Mutations in a minibinder against a Pedobacter universal stress protein

Target, the universal stress protein or possibly one domain of it: MKPLLLLTDFSENGNHAVEYGYRLAKDLETNVTLCNAVDFAETANMLWPAEAYDALISDSSKELKKLMKHLEETDHNAGFHPQISYQCKLGRLVDVVESARQKEDFYMIVIGAHRKGFARFLLENHSKSMMDTLTCPLLIVPQKLS

Starting binder, 71 residues: DEEMYVLIFAKDGELYAVILTQEQSDNSSKWRVVLAKVDDPGDSLLRSESVEYEADDHFSRILDIVRKYLR

Backbone model:
Amino acid sequence: MKPLLLLTDFSENGNHAVEYGYRLAKDLETNVTLCNAVDFAETANMLWPAEAYDALISDSSKELKKLMKHLEETDHNAGFHPQISYQCKLGRLVDVVESARQKEDFYMIVIGAHRKGFARFLLENHSKSMMDTLTCPLLIVPQKLS
Amino acid sequence: DEEMYVLIFAKDGELYAVILTQEQSDNSSKWRVVLAKVDDPGDSLLRSESVEYEADDHFSRILDIVRKYLR
């Protein structure tokens, strides 16, 4: 079965969405791929040395590995245990996701809501071009509220 | 009011959304489930093509929907 693509920005909400998706993957009996898009669009008009880009990717990889180990350590059930892969790439989230989808098929993409009303905003502002190219289901998980 | 799970998927050239929201009464633990067609950016969900029902648990309901519709 195709894996789930679980997106995170390493925020509490982003990692919560990953945990939710991992729980789904156990019951769906699918593997998972953890993904982080390293986005620095605010500084796009500045020249960055190659070492800075490598450091950003290295930091993301370390955080993804920590998250992977956390999921494995908290998975005590006797049932299916998803194999966990991870990847990160420089770029805007949409571009990173599209690049990943071109290299591998995913059963579903899981992302955490960035703020209140995020899912409603996407639904109300969903572009026609996304409809023409959206071939992979998207699950938006709300903020974890206390 | 603010917990909303949304599953968006394409089927037969159309875009659909399944929206789970928790009812205003909060203590009921009931989830309102809406399946609706989403046509264009900025459009409200089309009510004439929506199905509404209730669920006791968002996780189990999402799992059932994924198994049923995303094959």
């Amino acid at each position: 079965m195709k894996p789930l693509l679980l997106l995170t920005d390493f925020s509490e909400n982003g990692n919560h969405a990953v945990e939710y998706g991992y729980r789904l993957a156990k019951d769906l009996e699918t593997n998972v791929t953890l993904c982080n898009a390293v986005d620095f669009a605010e500084t796009a008009n500045m020249l960055w040395p190659a070492e800075a880009y490598d450091a950003l990717i290295s930091d993301s990889s370390k955080e993804l590995k920590k998250l992977m180990k956390h999921l494995e350590e908290t998975d005590h059930n006797a049932g299916f245990h998803p194999q966990i892969s991870y990847q990160c790439k420089l770029g805007r989230l949409v571009d990173v996701v599209e690049s990943a989808r071109q290299k591998e098929d995913f059963y579903m993409i899981v992302i955490g809501a960035h703020r209140k009303g995020f899912a409603r905003f996407l639904l109300e502002n969903h572009s026609k071009s996304m409809m023409d190219t959206l071939t992979c289901p998207l699950l938006i998980v709300p903020q974890k509220l206390s | 009011d603010e917990e909303m799970y949304v599953l968006i998927f394409a089927k037969d050239g159309e875009l659909y959304a399944v929206i789970l929201t928790q009812e205003q009464s909060d203590n009921s633990s009931k989830w309102r489930v809406v399946l609706a067609k989403v046509d264009d950016p900025g459009d409200s969900l089309l009510r004439s093509e929506s199905v509404e029902y209730e669920a006791d648990d968002h996780f189990s309901r999402i799992l059932d929907i994924v198994r049923k519709y995303l094959r």

The site was largely hydrophobic. The binder's first strand paired with a target strand, binder Val6 and Ile8 making backbone hydrogen bonds to target Ile140 and Leu138. The binder's helix covered target Tyr20, Leu24, Leu28 and Tyr107. All structures and outcomes came from predictions of the interface, with no support from experiment. Each round started from, and was compared with, the best design so far, called the reference.

1. The mutations p.Phe9Tyr and p.Phe59Leu gave a predicted loss. Both residues kept their target partners, Pro137 for strand position 9 and Tyr20, Arg23 and Leu24 for helix position 59. Farther along the helix, however, contacts with target Leu28 and Tyr107 were lost.

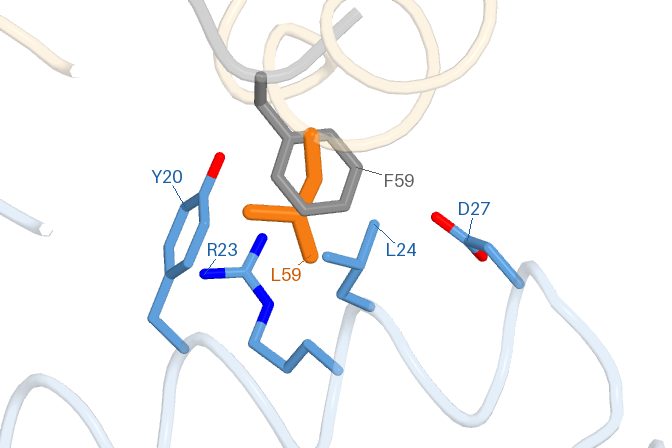
The p.Phe59Leu mutation, old side chain gray and new orange, with target Tyr20, Arg23, Leu24 and Asp27 in blue. Dashes in these pictures mark polar contacts in a single prediction; the text goes by what most predictions agree on, which may be fewer bonds.

2. With p.Phe59Gln and p.Leu70Ala, the design ranked lower. Gln59 no longer reached target Arg23, while Ala70 still met target Tyr107 and Pro137. Both mutations removed nonpolar bulk from the helix, probably leaving the hydrophobic site less well covered.

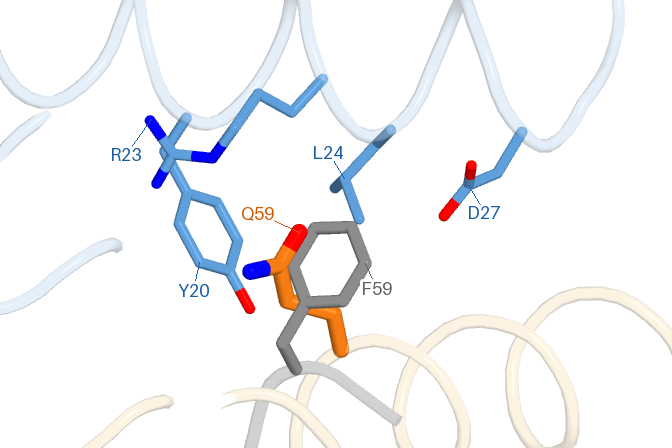
The p.Phe59Gln mutation beside target Tyr20, Arg23 and Leu24.

3. Combining p.Leu7Phe and p.Pro41Arg lowered predicted affinity. On the first strand, Phe7 reached beyond target Leu139 to Met108 and Pro137, but loop residue 41 left target Ser127, and binder Val6 lost target Leu123. The ring's wider reach apparently did not compensate.

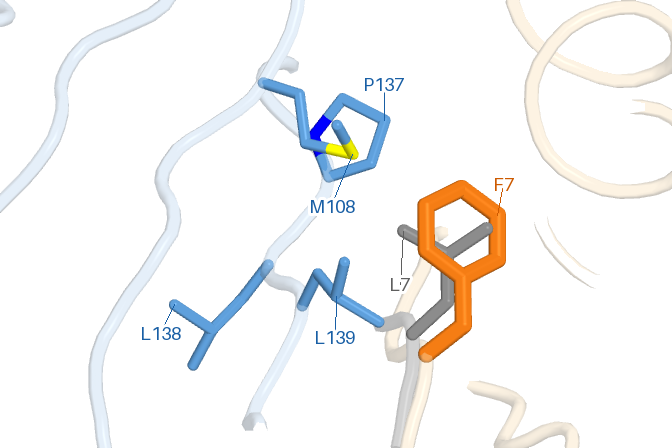
The p.Leu7Phe mutation with target Met108, Pro137 and Leu139.

4. After p.Val6Thr and p.Pro41Asp, computed binding went down. Thr6 kept the backbone bond to target Ile140 but lost target Ala119 and Leu123, and Asp41 made no lasting contact. Threonine replaces a valine methyl with a hydroxyl, which may suit these nonpolar neighbours poorly.

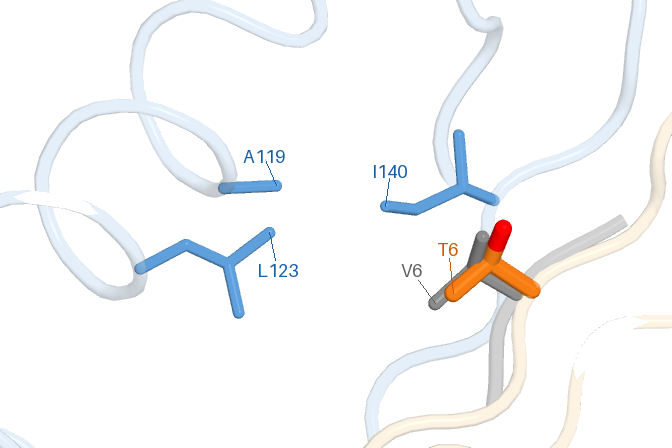
The p.Val6Thr mutation near target Ala119, Leu123 and Ile140.

5. Together, p.Glu3Gln, p.Met4Thr, p.Ala10Pro and p.Arg71Asn produced a predicted gain and became the reference. Gln3 added a hydrogen bond to the backbone of target Gln143. Pro10 lay against target Leu134, Thr135 and Cys136, where alanine had only grazed Leu134. Thr4 gave up target Ala119, Asn71 had no stable partner, and the binder shifted. Better anchoring at both ends of the strand was a plausible cause, though no mutation was isolated.

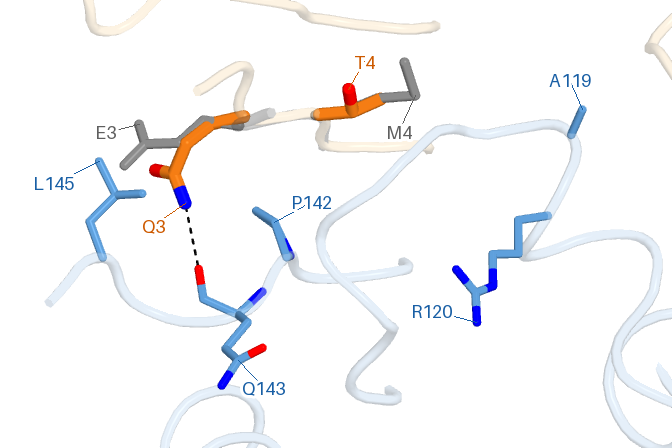
The p.Met4Thr and p.Glu3Gln mutations with target Ala119, Pro142, Gln143 and Leu145.

6. A variant carrying p.Thr4Arg, p.Val6Thr, p.Pro10Asn and p.Phe59Leu ranked below the new reference. The binder moved, Asn10 lost proline's fit against target residues 134–136, and Thr6 lost target Phe118. Arg4 remained peripheral and Leu59 kept its partners, suggesting that the cost lay in the strand.

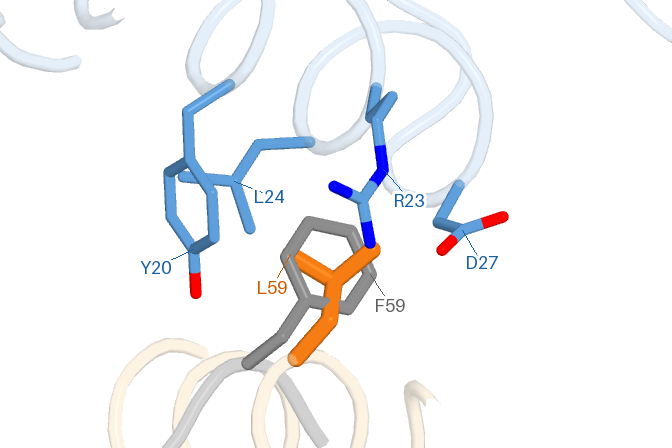
The p.Phe59Leu mutation facing target Tyr20, Arg23 and Leu24.

7. Under p.Tyr5Glu, p.Leu7Val, p.Gln24Leu and p.Leu70Ala, predicted affinity fell. Glu5 hydrogen-bonded to target Tyr20 but lost target Val141, and the shorter Val7 only brushed target Leu139. Binder residue 24 left target Leu145, while Ala70 traded target Tyr107 for Pro137. The new hydrogen bond seemingly could not offset thinner packing.

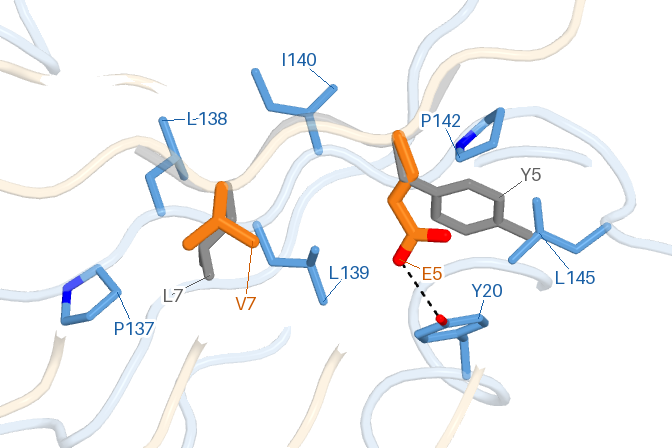
The p.Tyr5Glu and p.Leu7Val mutations among target Tyr20, Leu139 and Pro142.

8. The set p.Val6Pro, p.Leu15Tyr, p.Pro41Ser and p.Leu70Ala brought a large predicted loss. Tyr15 gained hydrogen bonds to the backbone of target Met131 and Asp132, Ser41 lost target Met131, and Ala70 added target Pro137. Pro6 retained a backbone bond to target Ile140, so the contacts explained little. Proline lacks an amide hydrogen and may have strained the strand pairing.

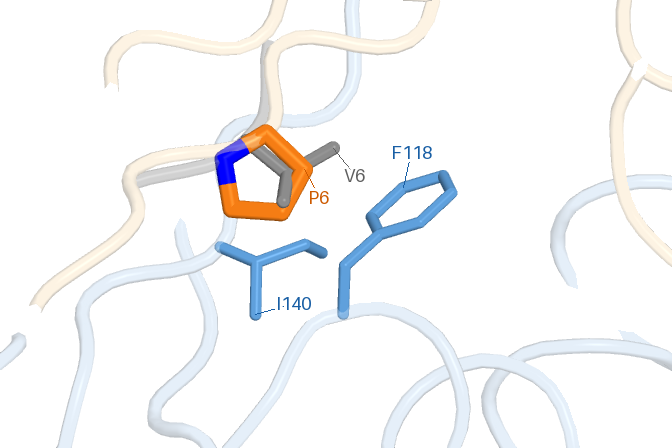
The p.Val6Pro mutation beside target Phe118 and Ile140.

9. With p.Phe9Asp, p.Pro10Asn, p.Phe59Trp and p.Leu63Trp, computed binding dropped sharply. Both tryptophans lost target Leu24, and Trp63 met target Tyr107 and Met108 as the binder shifted, perhaps because the rings were too bulky. Asp9 placed a charge against target Pro137, and Asn10 largely released target residues 134–136.

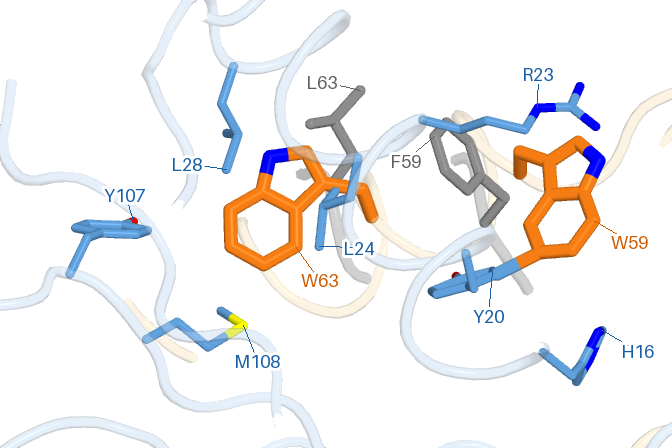
The p.Phe59Trp and p.Leu63Trp mutations with target Tyr20, Leu24, Leu28 and Tyr107.

10. The pair p.Pro41Asp and p.Ile62Met ranked higher and was carried forward. Asp41 lost target Met131, and helix residue Met62 kept target Tyr20 and Leu24 but not Leu139. These losses did not explain the predicted gain. It may have come from the accompanying shift, which brought binder Ile8 onto target Leu123 and Leu138, and binder Gln3 onto target Pro142.

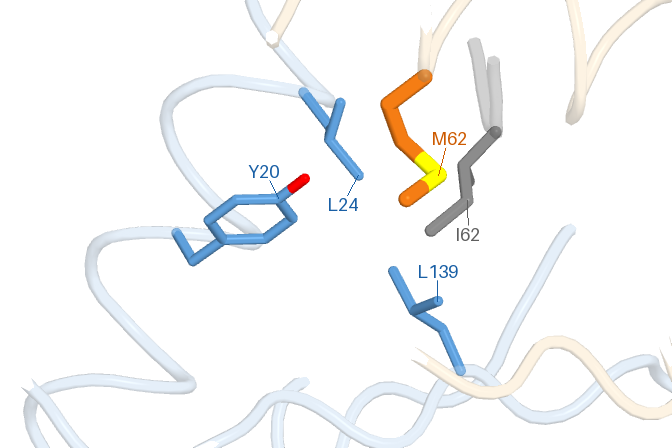
The p.Ile62Met mutation near target Tyr20, Leu24 and Leu139.

11. Introducing p.Thr4Val, p.Val38Ile, p.Arg67Val and p.Leu70Ile reduced predicted affinity. Positions 4 and 67 stayed marginal, and Ile38 reached target His126. Ile70 kept target Pro137 but lost Tyr107 and Met108. Beta-branched residues tend to suit helices poorly, which may have mattered at 67 and 70.

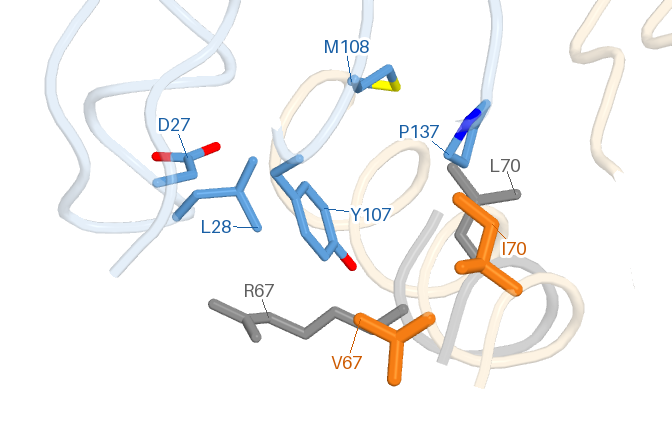
The p.Leu70Ile and p.Arg67Val mutations with target Asp27, Tyr107, Met108 and Pro137.

12. The mutations p.Gln3Leu, p.Leu7Arg, p.Ile8Val and p.Asp43Gln ranked far lower. The binder could not be placed reliably, so its new contacts were unknown. In the reference, Gln3 bonded to target Gln143, Leu7 and Ile8 met target Leu139 and Leu138, and Asp43 formed a salt bridge with target Arg120. A charge at the hydrophobic position 7 was one possible cause.

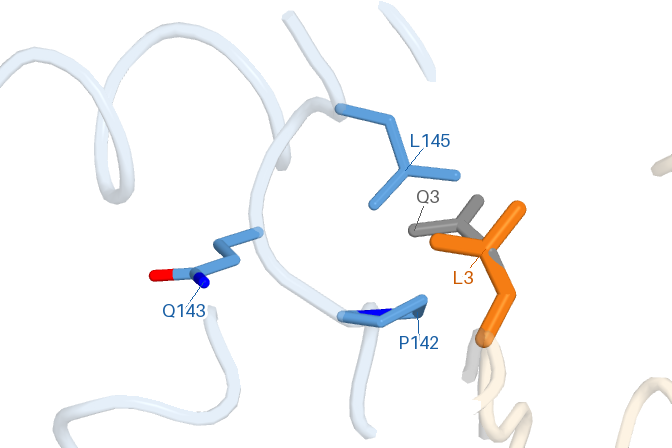
The p.Gln3Leu mutation, overlaid on the reference pose, with target Pro142, Gln143 and Leu145.

13. After p.Val6Gln, p.Pro10Ile, p.Gln22Lys and p.Met62Ile, predicted affinity fell steeply. Ile10 lost target Thr135 and Pro137, Ile62 only skimmed target Tyr20 and Leu24, and binder Gln3 lost its hydrogen bond. Gln6 still paired with target Ile140, and Lys22 stayed off the interface. The helix and both strand ends appeared to loosen.

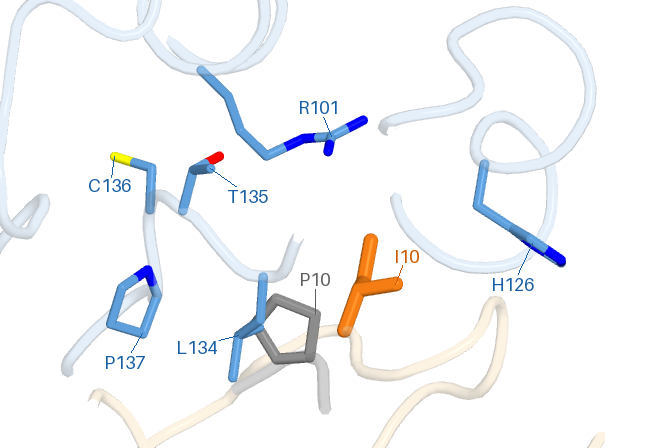
The p.Pro10Ile mutation near target Leu134, Thr135 and Pro137.

14. Combining p.Asp1Met, p.Val6Met, p.Asp40His and p.His58Leu gave a large predicted loss. Met1 and Met6 gained packing against target Leu145 and Phe118 respectively, and His40 stayed peripheral. Leu58 could not replace histidine's hydrogen bond to target Tyr20, and the shifted binder drew Ile8 and Leu15 off target Leu123. Either loss may have contributed.

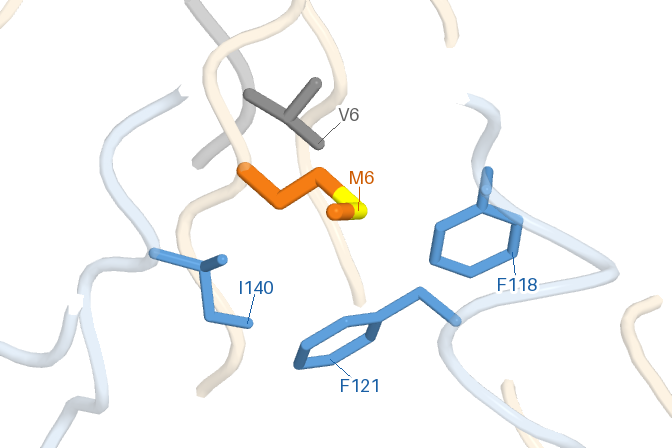
The p.Val6Met mutation among target Phe118, Phe121 and Ile140.

15. With p.Asp1Ser and p.Phe59Leu, computed binding was essentially unchanged, and the reference stood. Residue 1 still grazed target Leu145, and Leu59 kept target Tyr20, Arg23 and Leu24. An aromatic ring at 59 therefore seemed dispensable in this background.

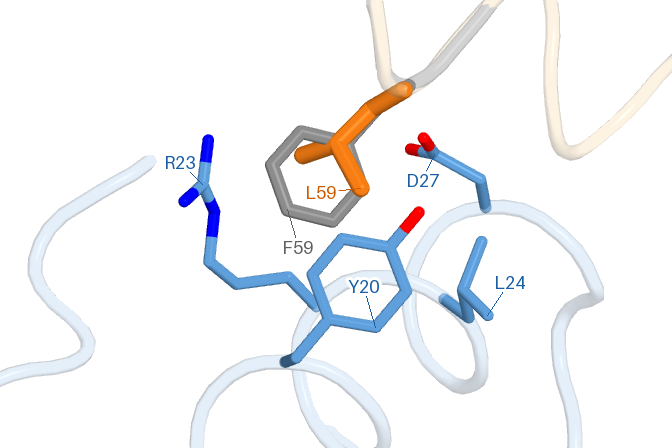
The p.Phe59Leu mutation alongside target Tyr20, Arg23 and Leu24.

16. The variant with p.Val6Thr, p.Gln24Ile, p.Asp39Phe and p.Asp43Ser ranked lower. Ser43 lost the salt bridge to target Arg120, and Phe39 lost a faint contact with that arginine. Thr6 kept target Ile140, while Ile24 made no lasting contact. Removing the acids plausibly hurt, although every design containing Thr6 had ranked lower.

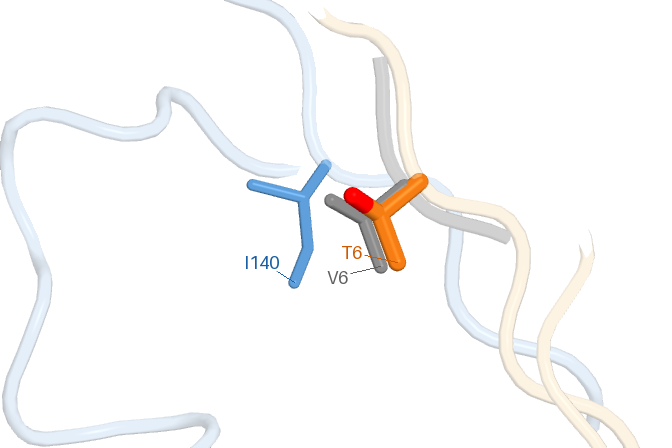
The p.Val6Thr mutation next to target Ile140.

17. The pair p.Tyr16Phe and p.Gln24Thr sent computed binding down. Neither the second-strand position 16 nor the loop position 24 held a stable target contact before or after, so the contacts offered no explanation.

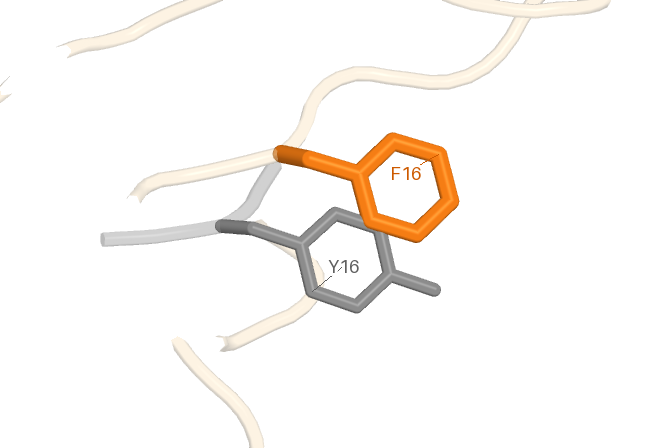
The p.Tyr16Phe mutation, with no target residue near enough to draw.

The best design was the reference from round 10, carrying p.Glu3Gln, p.Met4Thr, p.Ala10Pro, p.Pro41Asp, p.Ile62Met and p.Arg71Asn. It ranked far higher than the start, and its interface was predicted with confidence.

Final binder: DEQTYVLIFPKDGELYAVILTQEQSDNSSKWRVVLAKVDDDGDSLLRSESVEYEADDHFSRMLDIVRKYLN

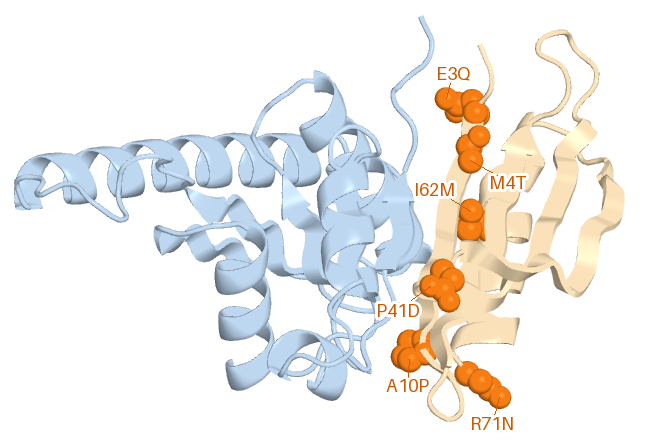
The final complex, with the target pale blue, the binder pale orange and side chains differing from the start as orange spheres.

The predictions favored a binder strand paired with target Leu138 and Ile140, with largely nonpolar side chains from Tyr5 through Phe9. At its ends, they favored a hydrogen-bond donor, Gln3, for the backbone of target Gln143, and a compact Pro10 against target Thr135 and Pro137. Nearby, binder Ile8 and Leu15 covered target Leu123, and the acidic Asp43 met target Arg120.

On the helix, they favored His58 hydrogen-bonded to target Tyr20, phenylalanine or leucine at 59 and methionine at 62 over target Tyr20 and Leu24, and aliphatic residues at 63, 66 and 70 against target Leu28, Tyr107 and Met108. They disfavored designs with polar residues or proline at 6, charges at 5, 7 or 9, tryptophans at 59 and 63, or alanine or isoleucine at 70. Because mutations always came in groups, each of these preferences remained an inference.